The site on this MPN domain-containing protein from Pseudomonadota posed a problem of mixed chemistry. Leucine, isoleucine, valine and proline side chains lay among charged and polar ones, so a binder had to cover nonpolar surface without leaving buried polar groups short of partners. The binder was a 122-residue nanobody (VHH).

Target sequence: MNLTLLDRAQLEAMVLEPSIVETEPLRCSESLATDILPPAADGRSVRLRHVLAAAHELLVRVASQAIQGRCLLGSPNLVKDFLKVHFAGAERETFVVLFLDAHLRVIAVEEMFTGTLTQTSVYPREVLKRALAHNAAHVICAHSHPSGDAQPSRADEHLTQSLKSALACIDVRLMDHLVVAGSACVSFAETGLL

Starting nanobody: EVQLVESGGGLVQPGGSLTLSCAASGFTSGFNFMAWYRQAPGKKRELVAGILRDGITYYADSVKGRFTISRDNAKNSVYLQMNSLRAEDTAVYYCAAGRGWLSPYFNASAYWGQGTLVTVSS

Predicted starting complex, target first:
């Protein structure tokens, strides 16, 4: 079930009245995989996962709205809190870009989804296309490390330099790249990697 | 070793003006973000104004139109011109600097001055 397609009322119903949305269990088309699942998996555990997932989607929307239009110099904690909420419970690396105007106000937040954990490539040209579409002057990018280790990889460093150089060609400044792992957050700018 | 030294604090009457200065010394070539914070008794430290190396500025709503932040990149100095001062502007004012705009949030990567007291009273 893709929770991002549900409206607010549907998500609220999943949280407040879980029995109303419990008409069918999540469909699993592969029978042999279920024989390996822990023996404690039950209907209550499935409902709890659904409630937590819907609550998380609602929290992400609230945090996204709280950051929209805000000047980041005055509200730096909002960016960090938004990213922690956004990446909470992430099972794979995802890549988020915050697009900012010339006054550092957030004008858009987009997830640049590029594949599975084994294919977490971000293509600079796609970021450039979105920066131009938003008429952005600045960009902040962020991604998650589901492993729990916020230390940037060599691949992260190479991507960051590629993005910085590419964005500079269209007069867009990469202000920072943030790596989020659970409660930890590492800034490329603060560690001298940008 | 990096040091930030504030000056210009003092006692002033309501409606008066003060200019705060902060000079950075030591290895300072990397500072992108410089800012003024303030902390009134019993309150949390709050951002008053911030400025990036390229001149982009921010002001807290409570000081917009009355305060002006500026910086001299050659001297690694930041200034706060405070006009039309009010009693609620009474606080210890701190200079902050760092490599990135998130430096004050990542306390370990920010440099802070000792603070200068501004008192606005009749």

Residues are numbered sequentially along each chain, not by an antibody scheme. Nothing was measured in the lab: every structure was predicted, and every effect was judged from the computed interface. Each variant was made from, and compared with, the best design so far, called the incumbent.

## Variant 1: G100I

For the G100I variant, predicted binding was worse than for the starting design. Gly100, in the binder's CDR3, had made a backbone hydrogen bond to target Glu190. With isoleucine, the complex could not be modelled reliably. A branched side chain may have crowded the loop or disfavored a backbone shape open to glycine. Gly100 stayed.

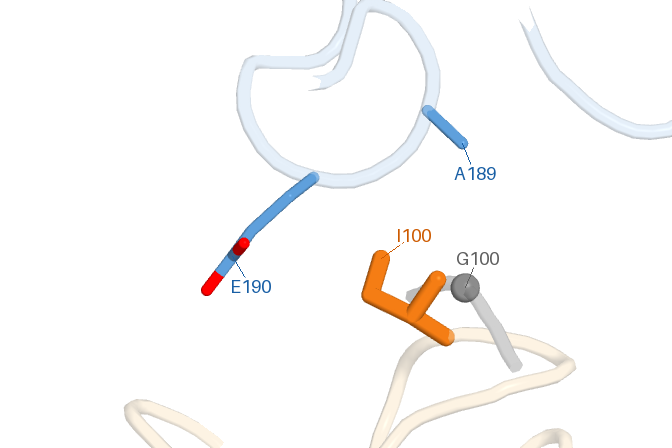
G100I near target Ala189 and Glu190, with the old side chain in gray, the new one in orange and target residues in blue. The close-ups each come from a single predicted structure, whose polar contacts are dashed; the text goes by what most predictions agree on, which may be fewer bonds.

## Variant 2: F33W

With F33W, predicted binding moved sharply downward. Phe33, in CDR1, had rested against target Leu73, and the tryptophan variant had no dependable placement on the target. The fused rings were plausibly too large for this spot, and the change was dropped.

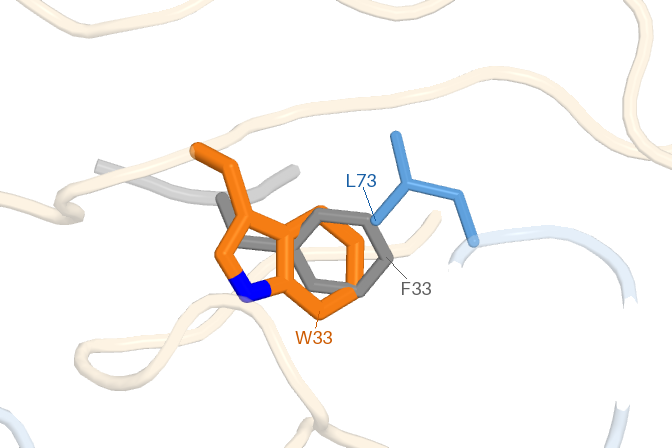
F33W beside target Leu73.

## Variant 3: F106L

F106L rendered the nanobody a stronger predicted binder and was carried forward. In CDR3, Phe106 had contacted target Lys80, Cys185 and Glu190, whereas Leu106 only grazed Lys80. Binder Leu102, however, now reached that lysine. The smaller side chain may have let the loop settle more comfortably despite giving up contacts of its own.

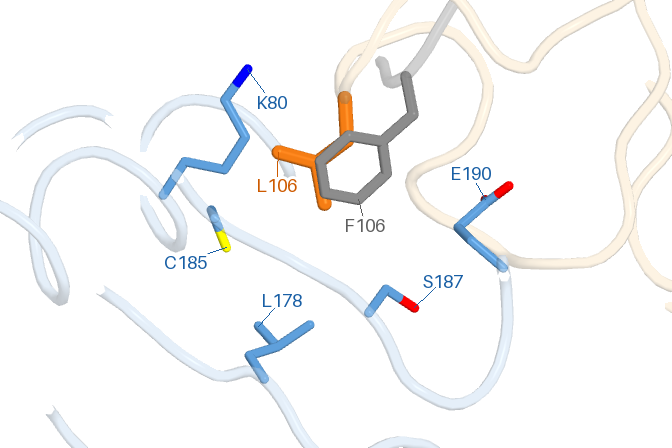
F106L with target Lys80, Leu178, Cys185, Ser187 and Glu190.

## Variant 4: Y105H

Y105H made the nanobody bind worse in the prediction. Tyr105, in CDR3, had lain against Pro76 and Asn77 on a target helix, but histidine held no lasting contact. Binder Trp101 and Leu102 both lost target Pro76, and Leu102 also lost Lys80. In exchange, Trp101 met target Met175 and Asp176, and binder Ser103 met Pro76. The smaller, more polar ring probably held the loop less well against the helix. Tyr105 was kept.

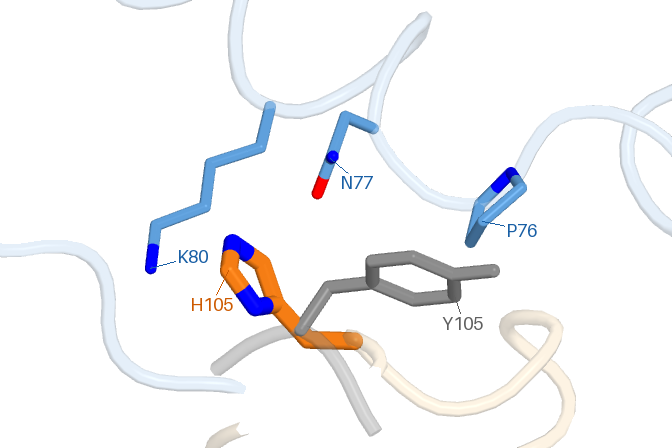
Y105H with target Pro76, Asn77 and Lys80.

## Variant 5: D54E/Y58W

Versus the incumbent, D54E/Y58W was predicted to be about as good a binder. Both positions lie in CDR2. Glu54 preserved the aspartate's salt bridge to target Arg173, and Trp58 covered target Cys71, Leu73 and Gly74 as tyrosine had. Binder Leu102 lost target Lys80. Retaining an acid and an aromatic ring apparently left the chemistry much the same, and neither change was adopted.

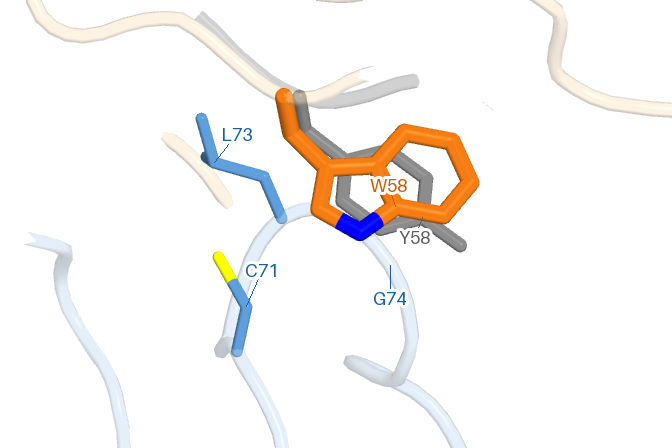
Y58W beside target Cys71, Leu73 and Gly74.

## Variant 6: G100R

For the G100R variant, the modelled interface was far worse, and the incumbent stood. Arginine could in principle pair with target Glu190, the partner of the Gly100 backbone, but no trustworthy bound structure emerged. Taken with G100I, this suggested that space or backbone freedom mattered more here than complementary charge.

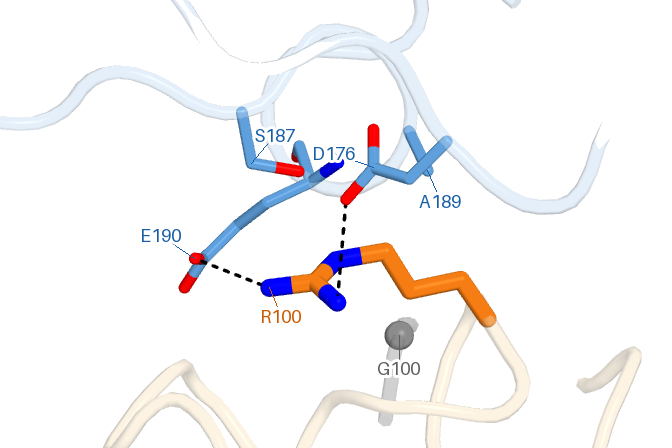
G100R with target Asp176, Ser187, Ala189 and Glu190.

## Variant 7: F33D/Y58L

F33D/Y58L sent predicted binding steeply downward and was discarded. Binder Phe33 and Tyr58 had both touched target Leu73, and the new arrangement was too uncertain to assign contacts. A carboxylate beside that leucine would probably be costly to bury, although the effects of the two changes could not be separated.

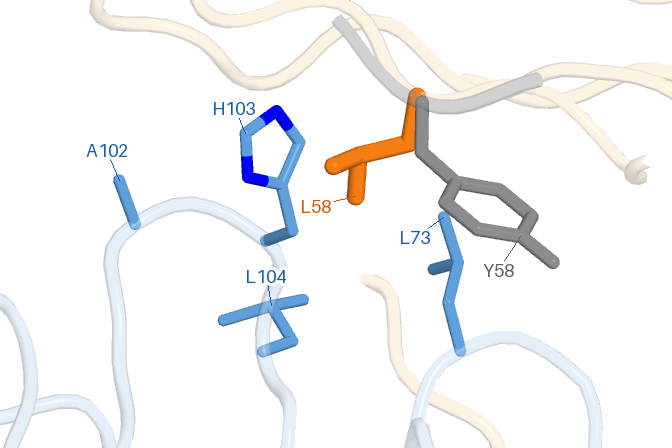
Y58L, with the old binder laid onto the new pose, near target Leu73, Ala102, His103 and Leu104.

## Variant 8: S103K

S103K left the nanobody a much weaker predicted binder. Ser103, in CDR3, had hydrogen-bonded to target Glu190 through both backbone and side chain. Lys103 lost these bonds and merely brushed target Pro76. Farther off, binder Phe33, Tyr58 and Trp101 parted from target Leu73, Cys71 and Pro76, respectively, and Trp101 gained target Met175 and Asp176. A long, charged chain apparently could not reproduce the close geometry of the hydroxyl, so serine remained.

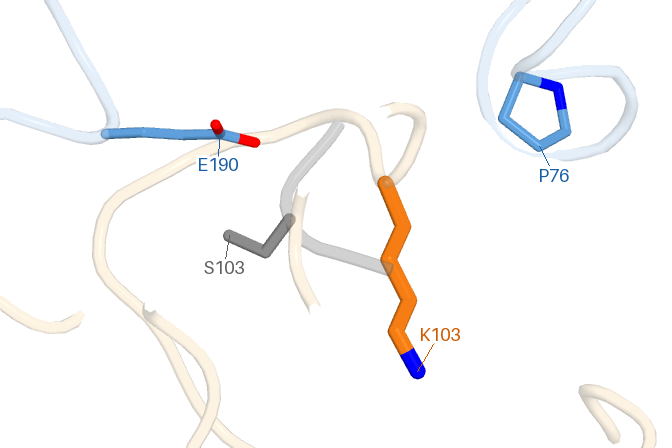
S103K with target Pro76 and Glu190.

## Variant 9: Y58G

Y58G made the nanobody bind better in the prediction and joined F106L in the incumbent. Gly58 only skimmed target Cys71, Leu73 and Gly74, which tyrosine had covered. However, binder framework residue Leu47 now met target Gly74 and Pro76, and CDR2 Ile56 reached target His103. Binder Trp101 lost a hydrogen bond to target Asp176, and Leu102 lost its contact with target Lys80. Removing the ring may have allowed the surrounding binder surface to approach more closely.

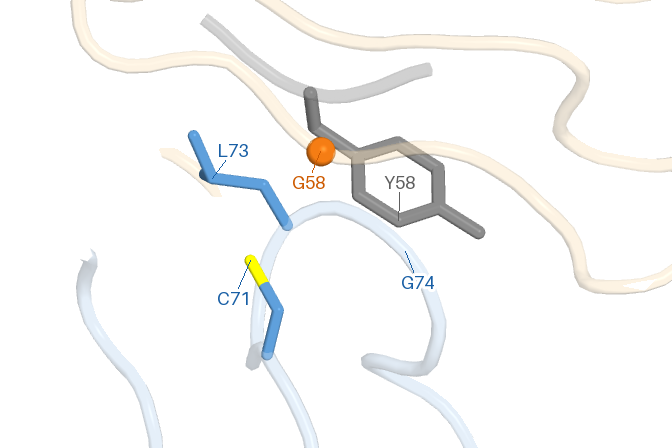
Y58G beside target Cys71, Leu73 and Gly74.

## Variant 10: F33Y

Versus the incumbent, F33Y was the stronger predicted binder and replaced it. Tyr33 leaned on target Leu73 just as phenylalanine had. Elsewhere, binder Trp101 regained its hydrogen bond to target Asp176, and binder Leu106 contacted target Glu190. Unlike tryptophan or aspartate, tyrosine preserved the single aromatic ring that seemed to fit here. Its hydroxyl had no identified partner, so the local contacts did not explain the gain.

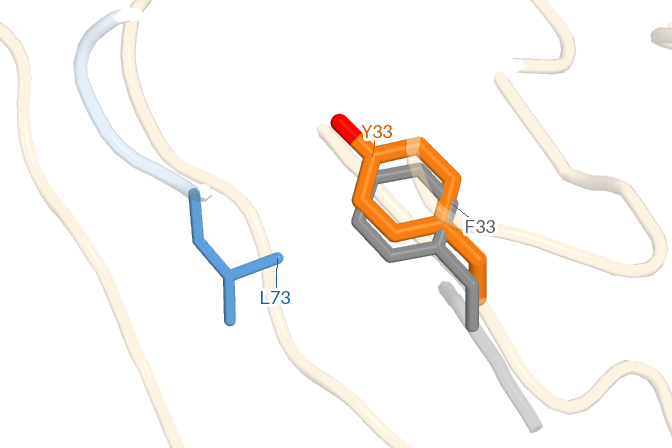
F33Y beside target Leu73.

## Variant 11: A108G/S109R

For the A108G/S109R variant, predicted binding was better, and both CDR3 changes were carried forward. Ser109 had scarcely reached target Glu190, whereas Arg109 lay against it and hydrogen-bonded to its backbone. Position 108 had no persistent target contact before or after. The bond from binder Trp101 to target Asp176 disappeared, as did the contact of binder Tyr105 with target Asn77. Arginine's reach offered one explanation and glycine's flexibility another, but neither change was tested alone.

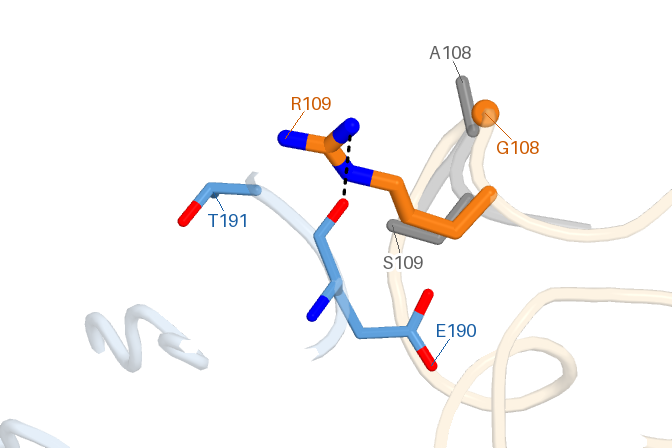
A108G/S109R near target Glu190 and Thr191.

## Variant 12: S29F

With S29F, predicted binding stayed about level. Neither serine nor phenylalanine at this CDR1 position engaged the target consistently, although binder Tyr105 recovered target Asn77. The added ring presumably had no target surface to cover, and it was not kept.

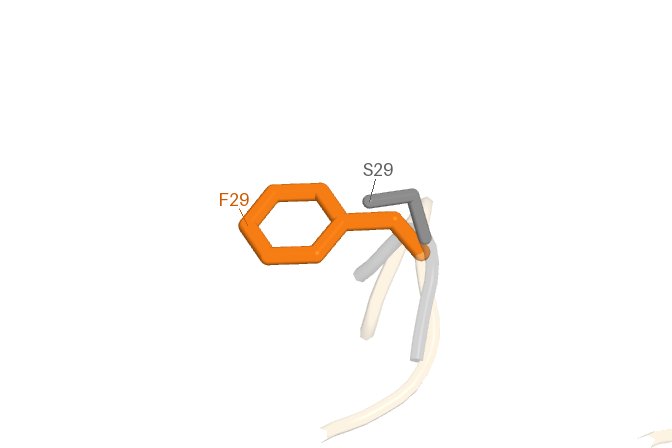
S29F, with no target residue close enough to be drawn.

## Variant 13: Y105L

Y105L rendered predicted binding neither appreciably stronger nor weaker. Leu105 retained tyrosine's contacts with target Pro76 and Lys80, added Asn77 and made a backbone hydrogen bond to Lys80. Binder Leu102 also reached that lysine. Alongside Y105H, this suggested that the helix called for nonpolar surface more than for an aromatic ring. The incumbent kept Tyr105.

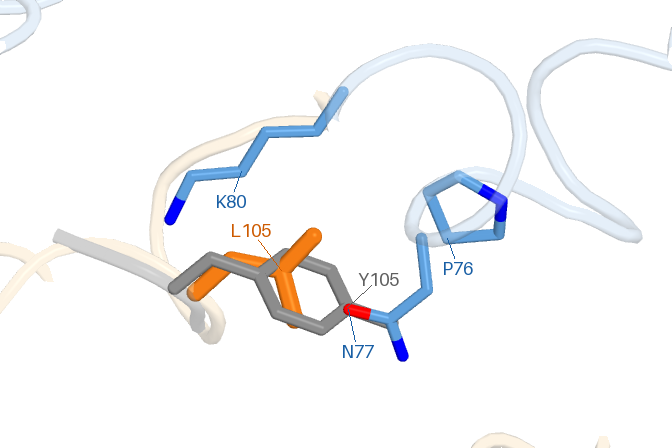
Y105L with target Pro76, Asn77 and Lys80.

## Variant 14: G58F

G58F made the nanobody bind far worse in the prediction, so glycine stayed. Phe58 restored fuller contact with target Cys71, Leu73 and Gly74. Binder Trp101 bonded to target Asp176 again, and binder Leu102 gained target Pro76 and Lys80. Yet binder Leu47 lost target Gly74 and Pro76, and binder Ile56 lost target Leu73. Largely mirroring Y58G, this implied that a ring here propped the framework away from the target.

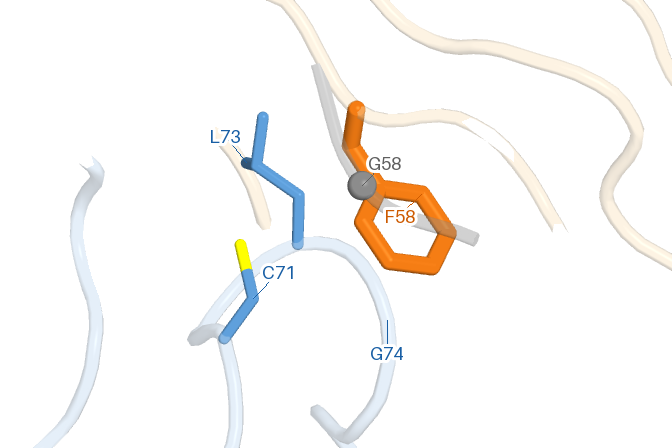
G58F beside target Cys71, Leu73 and Gly74.

## Variant 15: R99H/L102H

Versus the incumbent, R99H/L102H was predicted to be much the weaker binder and was set aside. In CDR3, His99 lost arginine's contact with target Glu190. His102 gave up leucine's contact with target Leu178, instead touching Pro76 and hydrogen-bonding to Glu190. Binder Gly100 lost its backbone bond to that glutamate, and binder Trp101 traded target Pro76 and Val79 for Met175 and Asp176. The loop seemed to have shifted from its nonpolar seat, though either change could have been responsible.

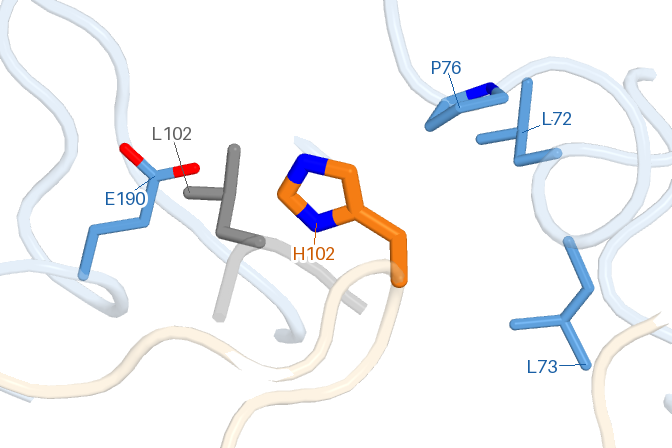
L102H, with the old binder laid onto the new pose, near target Leu72, Leu73, Pro76 and Glu190.

## The resulting design

The best design was variant 11, which carried F33Y/Y58G/F106L/A108G/S109R. It was predicted to bind far better than the start, with a confidently modelled interface.

Final nanobody: EVQLVESGGGLVQPGGSLTLSCAASGFTSGFNYMAWYRQAPGKKRELVAGILRDGITGYADSVKGRFTISRDNAKNSVYLQMNSLRAEDTAVYYCAAGRGWLSPYLNGRAYWGQGTLVTVSS

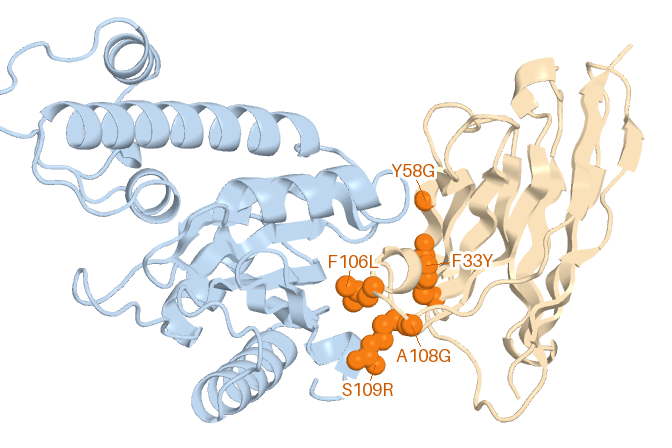
The whole final complex, with the target in pale blue, the binder in pale orange and side chains that differ from the start as orange spheres.

The predictions favored a CDR3 that served both kinds of surface. On the nonpolar side, binder Trp101 lay against target Leu72, Pro76, Val79 and Ile140, and binder Leu102 against target Leu178, while tyrosine or leucine at 105 covered the target helix. On the polar side, target Glu190 took hydrogen bonds from binder Gly100, Ser103 and Arg109, with Arg99 and Leu106 alongside. Leucine was preferred to phenylalanine at 106.

Around target Leu73, the predictions favored tyrosine at binder position 33, accompanied by Leu52 and Ile56. Glycine at 58 apparently made room for framework Leu47 to reach the target. Framework Asp61, which was never varied, formed a salt bridge with target Arg70.

The predictions disfavored bulky replacements for Gly100, lysine at 103, histidine at 105, tryptophan at 33 and an aromatic ring at 58, as well as the pairs F33D/Y58L and R99H/L102H. At 58 and 106, they rewarded a smaller side chain that touched the target less while other binder residues came into contact.